Biochemist: The surface this antibody Fv covers on the cobalamin biosynthesis protein CbiX spans a helix, neighbouring strands and their loops.

The target sequence is: MSRALILLAHGARNPAWAAPFEAVVERIRAVQPALTVRLAFLELMPPDLTTVLHELAEAGTTDIEVMPMFLGGAGHVLRDVPPILEAVQAERDLRIHMHPALGQWAGMVEAMAAVCLSVLQGPRP

The starting antibody, numbered sequentially along each chain, is: VH: QVQLQQSGPRLVRPSQTLSLTCAISGDSVTNTNVIWSWIRQSPSRGLEWLGRTYYMFDWYNKYAVSVESRITVNPDTSRNQFTLQLNSVTPEDTALYYCARGGLGRGPGGPFAYWGQGTLVTVSS VL: QSALTQPASVSGSPGQSITISCTGTSSDVGLSRRVHWYQQHPDKAPKVLLYEVSKRPSGVSSRFSGSKSGNTASLTISGLQAEDQADYHCQSFDKKILVVFGGGTKLTVL

Computed backbone of the complex, before any changes:
């Protein structure tokens, strides 16, 4: 049974916008080198979600976990995801599990709080 | 344990609207990886899927072509339930109506594993 | 009218094996692993018997097995027992991921 992880990000016209997500992908690959992990974008940057899903299916993937790389609900931008999944599933026999957005996980909330608090550790003038 | 409890009238007059309710316990109507469906059964047509609603960042509905001009399936998050409205009914809409929970094709949760008790609805004058 | 074709009835004697077919198209059966089977006893809701062609949920006897060849999925019941007398439904999805059922098969245990 072949299983892959997709990190799903919004995208932006500036290519540098992808750098934090690429860093997360590299960290995941360092911890689990055998895991298939892909970064996909909803708009403005390649590869888009449709392309990644088809490539994974052609590579023999049967089970896909999708992590939306968002702090909050992305509103209307994420409304395009279910039609994309349905269109791909019409042509590919994939099982796809959509997880809560990254910012909703307790571990991420704790990490973000720690980083925010760390800015208070410097000397005051 | 997930349970689905149906309610609604057993007799509806032709040209009126059939309305049924499915109350959910042991799960949330906003469970992102499941589909909330209405299915009916008659001796002449067997099991017939009518439509679904599901939550993934927003609400998404799909309906069977045979009824799509007359049907609405609505979630109600405050009461943790979902409803069927079928407009302009005729005697051909007489059937045993079920609500059911299925999945988006992931493992044993993909098929309709949870069904309501069924409501026999007769459409006649 | 259903999109998937099942025989209206099948019968068998206790201890025998029987097979129920479910025929569709390449898009809903032939190329899809999303074919499911349900058992339905009188006055009860359907119960999942097999999912994804051949997988059994916990609690379903190994006497029930599934397979697929071409555009036909098959449910096989071995060691037929009186309690297997029921209606059997196959289900898949069409090209637009709409749910489709077979017409149902009434199994009689003689």
């Amino acid at each position: 049974m072949s299983r892959a992880l997709i990190l799903l990000a919004h995208g932006a016209r500036n290519p540098a916008w992808a750098a934090p997500f690429e860093a997360v992908v590299e960290r995941i690959r360092a911890v689990q080198p055998a895991l298939t992990v892909r970064l996909a974008f909803l708009e403005l940057m390649p590869p888009d979600l449709t392309t990644v899903l088809h490539e994974l299916a052609e590579a023999g993937t049967t089970d896909i976990e999708v992590m939306p790389m968002f702090l909050g609900g992305a509103g209307h931008v994420l409304r395009d995801v279910p039609p994309i999944l349905e269109a791909v599933q019409a042509e590919r026999d994939l099982r796809i599990h959509m997880h809560p957005a990254l910012g909703q996980w307790a571990g991420m909330v704790e990490a973000m709080a720690a980083v925010c608090l760390s800015v208070l550790q410097g000397p005051r003038p | 344990q997930v349970q689905l409890q149906q309610s609604g009238p057993r007799l509806v007059r032709p040209s009126q609207t059939l309305s049924l309710t499915c109350a959910i316990s042991g799960d949330s109507v906003t469970n992102t990886n499941v589909i909330w469906s209405w299915i009916r059964q008659s001796p002449s047509r067997g099991l017939e899927w009518l439509g679904r609603t599901y939550y993934m960042f927003d609400w998404y509905n799909k309906y069977a072509v045979s009824v799509e001009s007359r049907i609405t399936v609505n979630p109600d998050t405050s009461r943790n339930q979902f409803t069927l409205q079928l407009n302009s009914v005729t005697p051909e809409d007489t059937a045993l109506y079920y609500c059911a929970r299925g999945g988006l094709g992931r493992g044993p949760g993909g098929p309709f594993a949870y069904w309501g008790q069924g409501t026999l609805v007769t459409v006649s004058s | 009218q259903s999109a998937l074709t099942q025989p209206a009835s099948v019968s068998g004697s206790p201890g025998q094996s029987i097979t129920i077919s479910c025929t569709g198209t390449s898009s809903d059966v032939g190329l899809s692993r999303r074919v499911h089977w349900y058992q339905q006893h009188p006055d009860k809701a359907p119960k999942v018997l097999l999912y994804e062609v051949s997988k059994r949920p916990s609690g379903v006897s190994s006497r029930f097995s599934g397979s697929k060849s071409g555009n036909t999925a098959s449910l096989t019941i071995s060691g037929l027992q009186a309690e297997d007398q029921a209606d059997y439904h196959c289900q898949s999805f069409d090209k637009k991921i709409l749910v489709v059922f077979g017409g149902g098969t009434k199994l009689t245990v003689l």

Structural biologist: All structures and binding effects here are computed, and only experiments could confirm them. The starting antibody has no reliably modelled position on CbiX. Each variant is compared with the best design so far, the reference.

Biochemist: What do heavy-chain Arg52Gly and Arg106Ile do alongside light-chain Arg34Lys?

Structural biologist: Predicted binding is improved, making this the reference. Heavy-chain Ile106, in CDR-H3, lies against target helix residues Pro82, Leu85 and Glu86, while its backbone hydrogen-bonds to target Gln89 and Ile96. Heavy-chain Gly52 makes no lasting contact, and light-chain Lys34 only grazes the target. Their separate contributions are unknown.

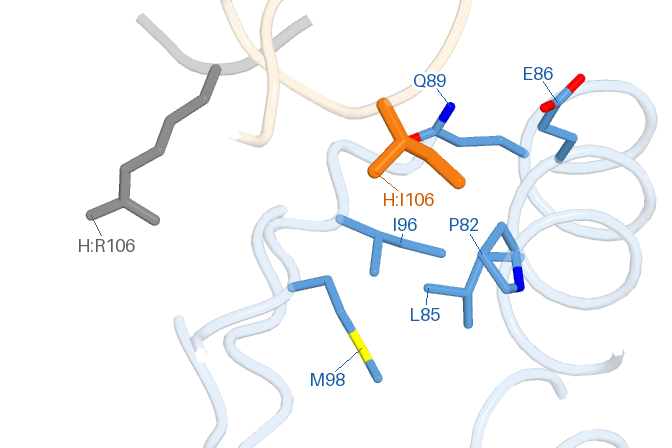
Heavy-chain Arg106Ile near target Pro82, Leu85 and Glu86, with the earlier binder overlaid on the new pose, the old side chain gray, the new orange and target residues blue. These views use one predicted model apiece and draw its polar contacts as dashes; a bond that most other predictions lack is treated as absent in the text.

Biochemist: And heavy-chain Asn33Asp with Ile106Arg?

Structural biologist: That scores far below the reference, with no dependable pose. Besides the isoleucine, it replaces a CDR-H1 asparagine that rests on target His97 and hydrogen-bonds to the target Met98 backbone.

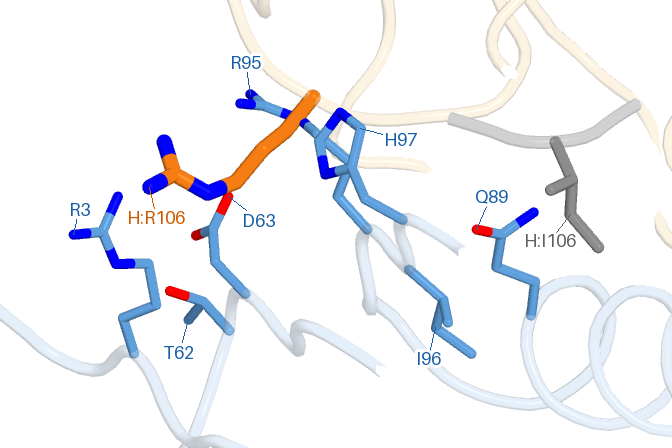
Heavy-chain Ile106Arg, overlaid on the reference pose, near target Asp63, Gln89 and Arg95.

Biochemist: What about light-chain Leu31Phe, Arg33Met and Lys34Gln?

Structural biologist: These CDR-L1 substitutions are expected to hurt greatly, and the pose becomes uncertain. Light-chain Arg33 forms salt bridges with target Asp63 and Asp93, which methionine cannot. That loss is a plausible cause, since the other two residues only skim CbiX.

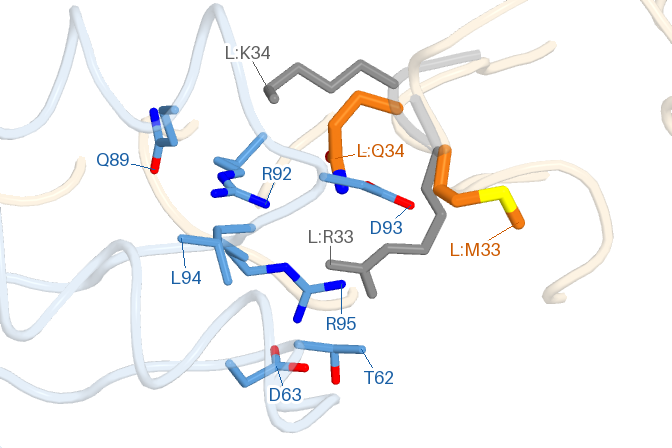
Light-chain Arg33Met and Lys34Gln, overlaid on the reference pose, near target Asp63, Gln89 and Asp93.

Biochemist: How does heavy-chain Ile106Arg fare alone?

Structural biologist: Predicted binding is sharply reduced, and no clear pose remains. In this background, a long, charged side chain probably cannot occupy the isoleucine's place against target Pro82 and Leu85.

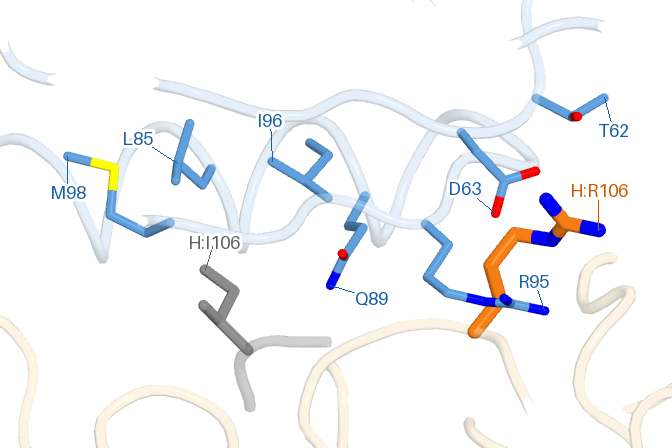
Heavy-chain Ile106Arg, overlaid on the reference pose, near target Leu85, Gln89 and Arg95.

Biochemist: What happens with heavy-chain Tyr54Lys and Leu104Phe?

Structural biologist: The pair scores far below the reference and cannot be placed reliably. Heavy-chain Tyr54, in CDR-H2, touches and hydrogen-bonds to target Glu86, whereas heavy-chain Leu104 brushes target Arg95 and His97. Either losing one ring or adding the other could be responsible.

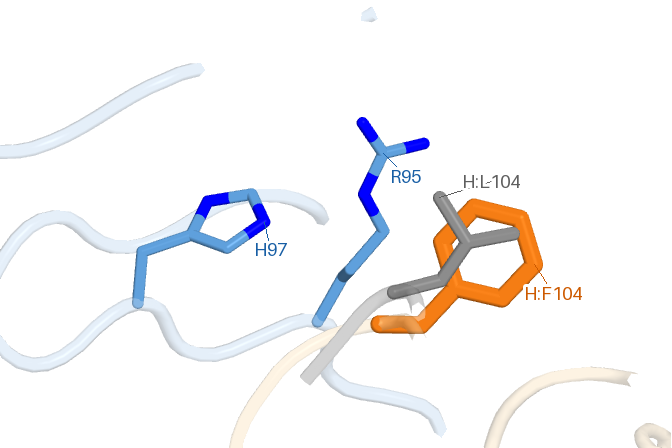
Heavy-chain Leu104Phe beside target Arg95 and His97.

Biochemist: And heavy-chain Asn33Leu with light-chain Arg33Val?

Structural biologist: They are expected to hurt badly, leaving the pose unresolved. The old residues hydrogen-bond to the target backbone at Met98 and Thr62, respectively. Hydrocarbon side chains can supply neither such bonds nor the arginine's salt bridges, which may explain the drop.

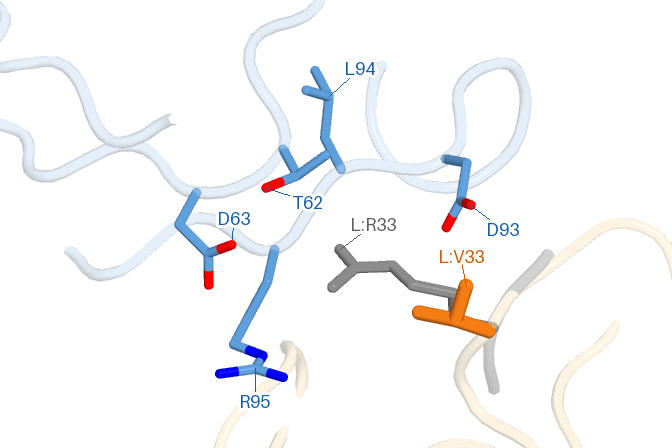
Light-chain Arg33Val, overlaid on the reference pose, near target Thr62, Asp63 and Asp93.

Biochemist: What about heavy-chain Met56Trp, Ile106Arg and Pro108Ala, plus light-chain Lys34Arg?

Structural biologist: Predicted binding is greatly reduced, with no settled pose. Heavy-chain Ile106Arg does that alone here, so the others are hard to judge. Tryptophan might also crowd target Pro82 and Met98, where the methionine sits.

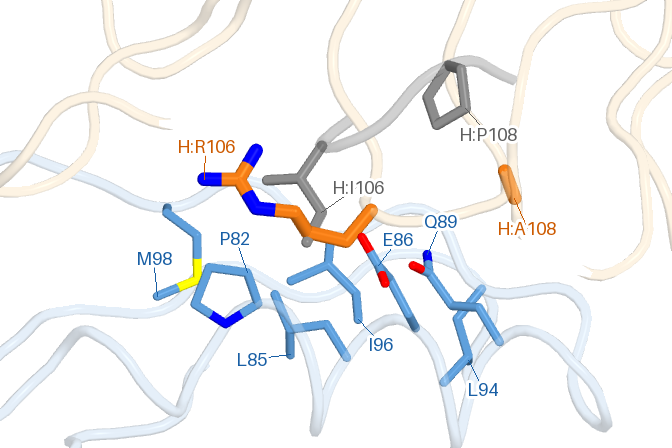
Heavy-chain Ile106Arg and Pro108Ala near target Pro82, Leu85 and Glu86.

Biochemist: And heavy-chain Tyr54Val and Ile106Asn, with light-chain Lys95Arg?

Structural biologist: This scores far below the reference, and its placement is uncertain. All three old residues touch the target helix, including the CDR-L3 lysine at target Ala90, so several contacts may suffer together.

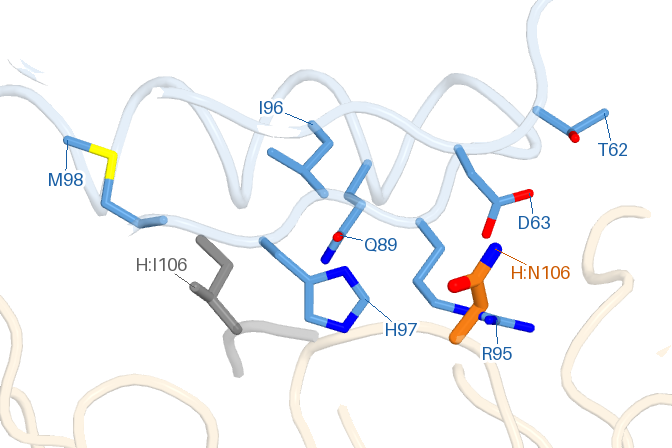
Heavy-chain Ile106Asn, overlaid on the reference pose, near target Gln89, Arg95 and Ile96.

Biochemist: How about heavy-chain Asn33Asp and Ile106Arg, with light-chain Lys34Arg and Leu98Gly?

Structural biologist: This scores above the reference, and all four carry forward. The pose shifts: heavy-chain Arg106 sits away from the isoleucine's helix site, forming a salt bridge with target Asp93 and a hydrogen bond to the target Leu94 backbone. Heavy-chain Asp33 pairs with target Arg95, although heavy-chain Tyr54 loses its bond to target Glu86.

The same heavy-chain pair scores poorly alone, so one or both light-chain substitutions make the difference. Neither has a steady target contact to explain why.

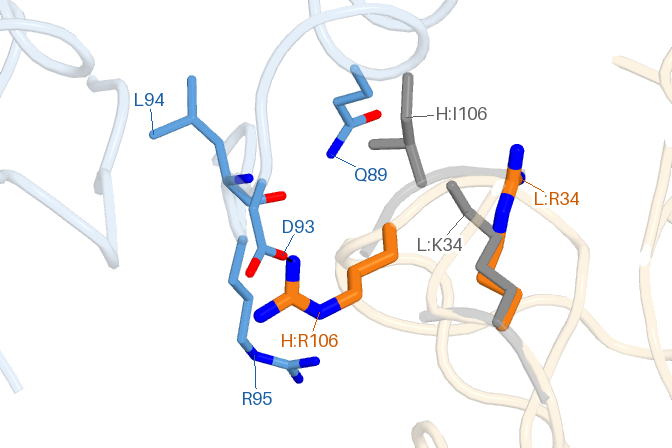
Heavy-chain Ile106Arg and light-chain Lys34Arg near target Asp93, Leu94 and Arg95, with the earlier binder overlaid on the new pose.

Biochemist: What does light-chain Phe93Tyr do?

Structural biologist: Predicted binding is essentially unchanged, so the reference stays. This CDR-L3 phenylalanine has no persistent contact, and tyrosine only just reaches target Glu86.

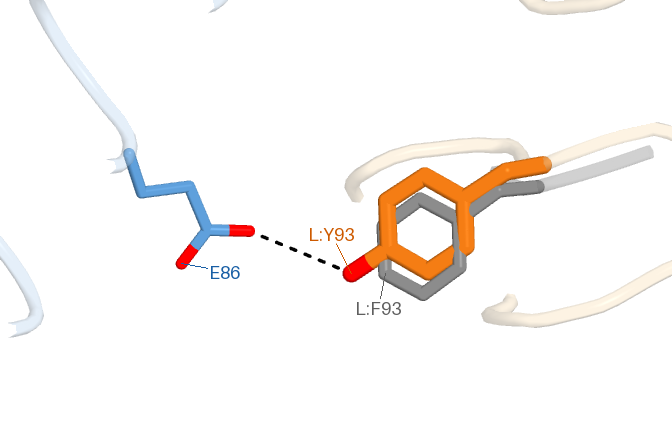
Light-chain Phe93Tyr beside target Glu86.

Biochemist: And heavy-chain Tyr55Phe, Phe57Glu and Gly107Pro?

Structural biologist: Together they are expected to hurt severely, and no reliable pose emerges. Heavy-chain Phe57 nestles among target Pro68, Phe70, Leu78, Val81 and Met98, a hydrophobic patch unlikely to accept a carboxylate. The other two positions touch lightly, though proline could also restrict CDR-H3.

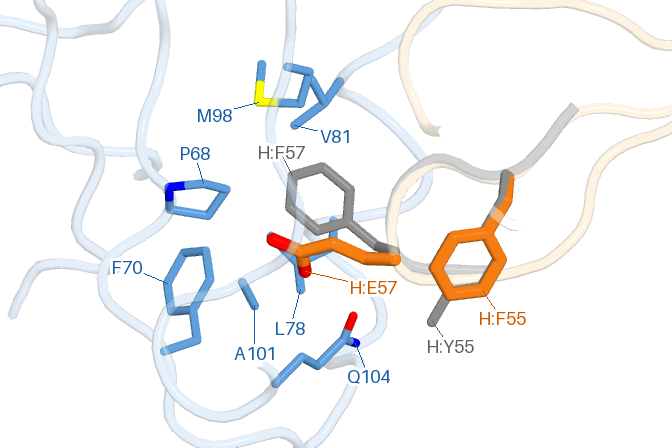
Heavy-chain Phe57Glu and Tyr55Phe, overlaid on the reference pose, near target Phe70, Leu78, Val81 and Gln104.

Biochemist: What about heavy-chain Asp33Tyr, Tyr54Arg, Met56Asp and Arg106Ile?

Structural biologist: The variant scores far below the reference and lacks a clear pose. It removes the salt bridges to target Arg95 and Asp93, and puts a charge where methionine meets target Pro82, Leu85 and Met98. Any of these could contribute.

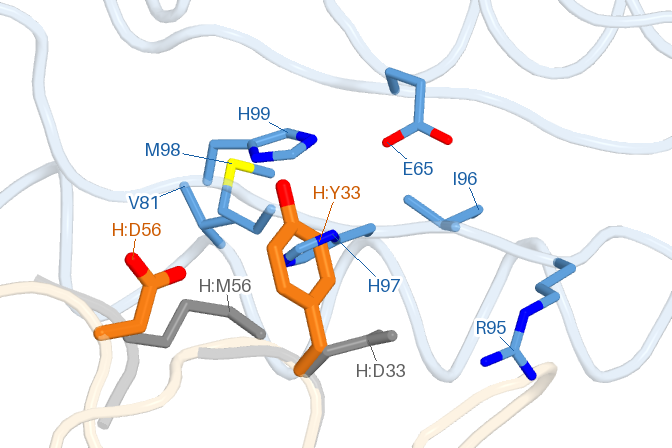
Heavy-chain Met56Asp and Asp33Tyr, overlaid on the reference pose, near target Arg95, His97 and Met98.

Biochemist: And heavy-chain Met56Ile?

Structural biologist: Predicted binding is reduced. Isoleucine keeps contact with target Pro82 and Met98 but loses Leu85, suggesting that methionine's flexible reach matters as well as its hydrophobicity.

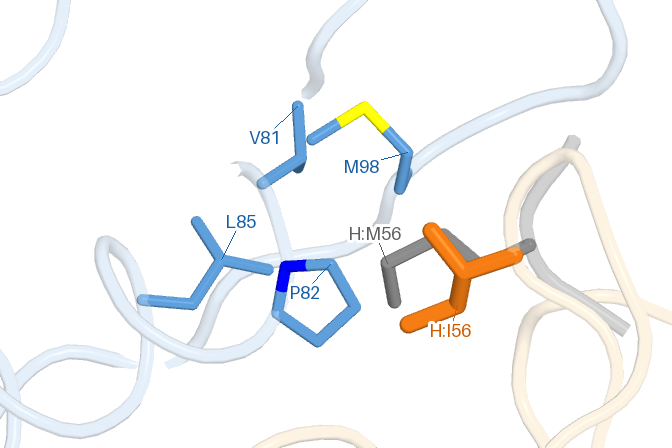
Heavy-chain Met56Ile beside target Pro82, Leu85 and Met98.

Biochemist: How does heavy-chain Gly52Arg fare with light-chain Arg33Gln?

Structural biologist: The pair is expected to help and enters the reference. Where glycine makes no contact, heavy-chain Arg52 forms a salt bridge with target Glu86, and heavy-chain Tyr54 regains its hydrogen bond there. Light-chain Gln33 keeps the arginine's contact with target Asp93 and adds a hydrogen bond through its own backbone. These gains apparently outweigh the contacts heavy-chain Thr32 loses around target His97, but neither substitution is tested alone.

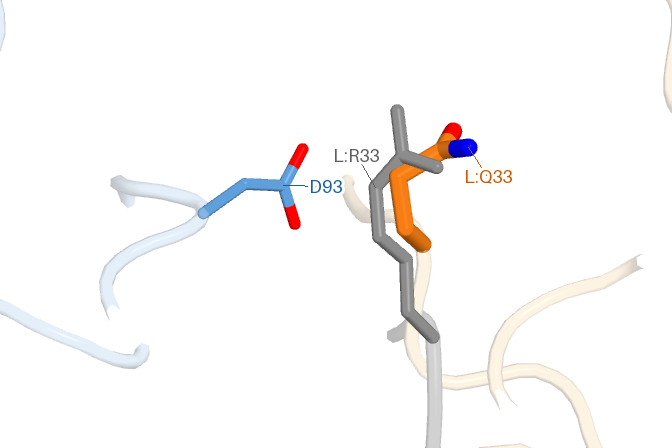
Light-chain Arg33Gln beside target Asp93.

Biochemist: What about heavy-chain Asp33Asn and Arg106Glu?

Structural biologist: Predicted binding is greatly reduced. The arginine hydrogen-bonds to the target Asp93 backbone, whereas glutamate brings a like charge near that aspartate, and light-chain Gln33 loses its hold there too. Repulsion seems the likelier cause, since heavy-chain Asn33 keeps the hydrogen bond to target His97.

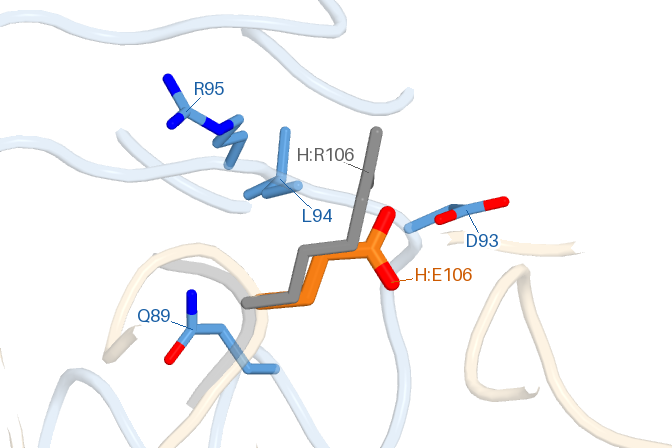
Heavy-chain Arg106Glu near target Asp93, Leu94 and Arg95.

Biochemist: And heavy-chain Tyr60Asn?

Structural biologist: It scores above the reference and is kept. This CDR-H2 tyrosine contacts target Arg79, Pro82 and Pro83, while asparagine retains only Pro82, so local contacts do not explain the gain. The smaller residue may let the antibody settle differently: heavy-chain Phe57 now reaches target Gly73, and light-chain Arg34 hydrogen-bonds to the target Ala90 backbone.

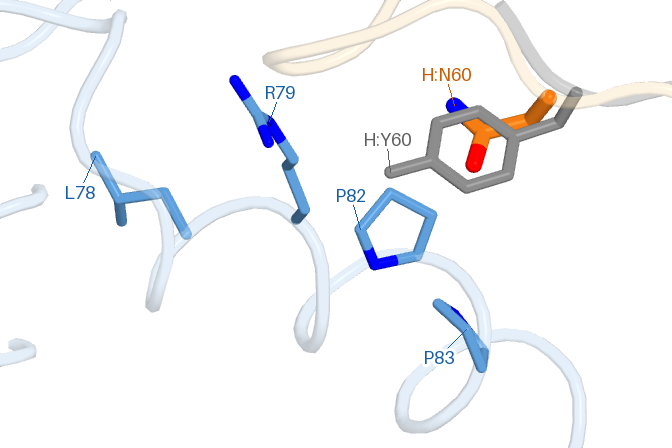
Heavy-chain Tyr60Asn beside target Arg79, Pro82 and Pro83.

Biochemist: Which design leads overall?

Structural biologist: That last variant, which scores far above the start and has a confidently modelled interface. Its net substitutions are heavy-chain Asn33Asp and Tyr60Asn, and light-chain Arg33Gln and Leu98Gly.

Its sequence is: VH: QVQLQQSGPRLVRPSQTLSLTCAISGDSVTNTDVIWSWIRQSPSRGLEWLGRTYYMFDWNNKYAVSVESRITVNPDTSRNQFTLQLNSVTPEDTALYYCARGGLGRGPGGPFAYWGQGTLVTVSS VL: QSALTQPASVSGSPGQSITISCTGTSSDVGLSQRVHWYQQHPDKAPKVLLYEVSKRPSGVSSRFSGSKSGNTASLTISGLQAEDQADYHCQSFDKKIGVVFGGGTKLTVL

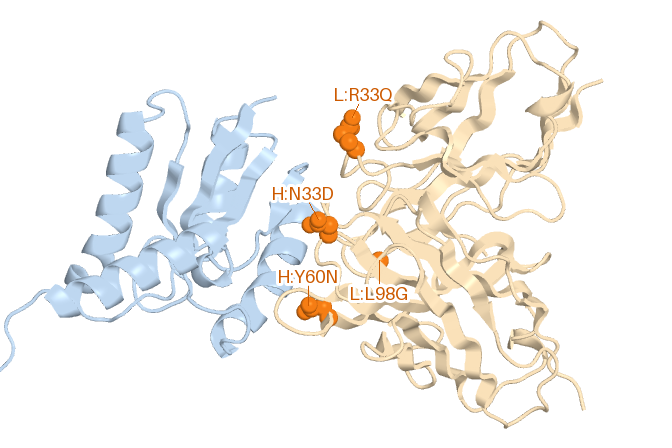
The final complex, with the target pale blue, the binder pale orange and side chains that differ from the start as orange spheres.

Biochemist: So what does this target want from a binder?

Structural biologist: The predictions favor a hydrophobic centre in CDR-H2: aromatic heavy-chain Phe57 against target Leu78, Val81 and Met98, and flexible heavy-chain Met56 reaching target Leu85. Around it they favor complementary polar groups, with heavy-chain Arg52 and Tyr54 at target Glu86, heavy-chain Asp58 at target Arg79, heavy-chain Asp33 at target His97, and light-chain Lys95 at target Glu91. The CDR-H3 backbone hydrogen-bonds to target Gln89 and Ile96, while light-chain Gln33 and Arg34 hold the helix end and following loop. Heavy-chain position 60 does better with asparagine than tyrosine.

They disfavor a shorter, branched residue at heavy-chain position 56 and, judging from combined substitutions, acidic side chains in the hydrophobic centre or near target Asp93. Heavy-chain position 106 depends on context: isoleucine suits one modelled pose and arginine another, so it is best chosen together with the surrounding loops.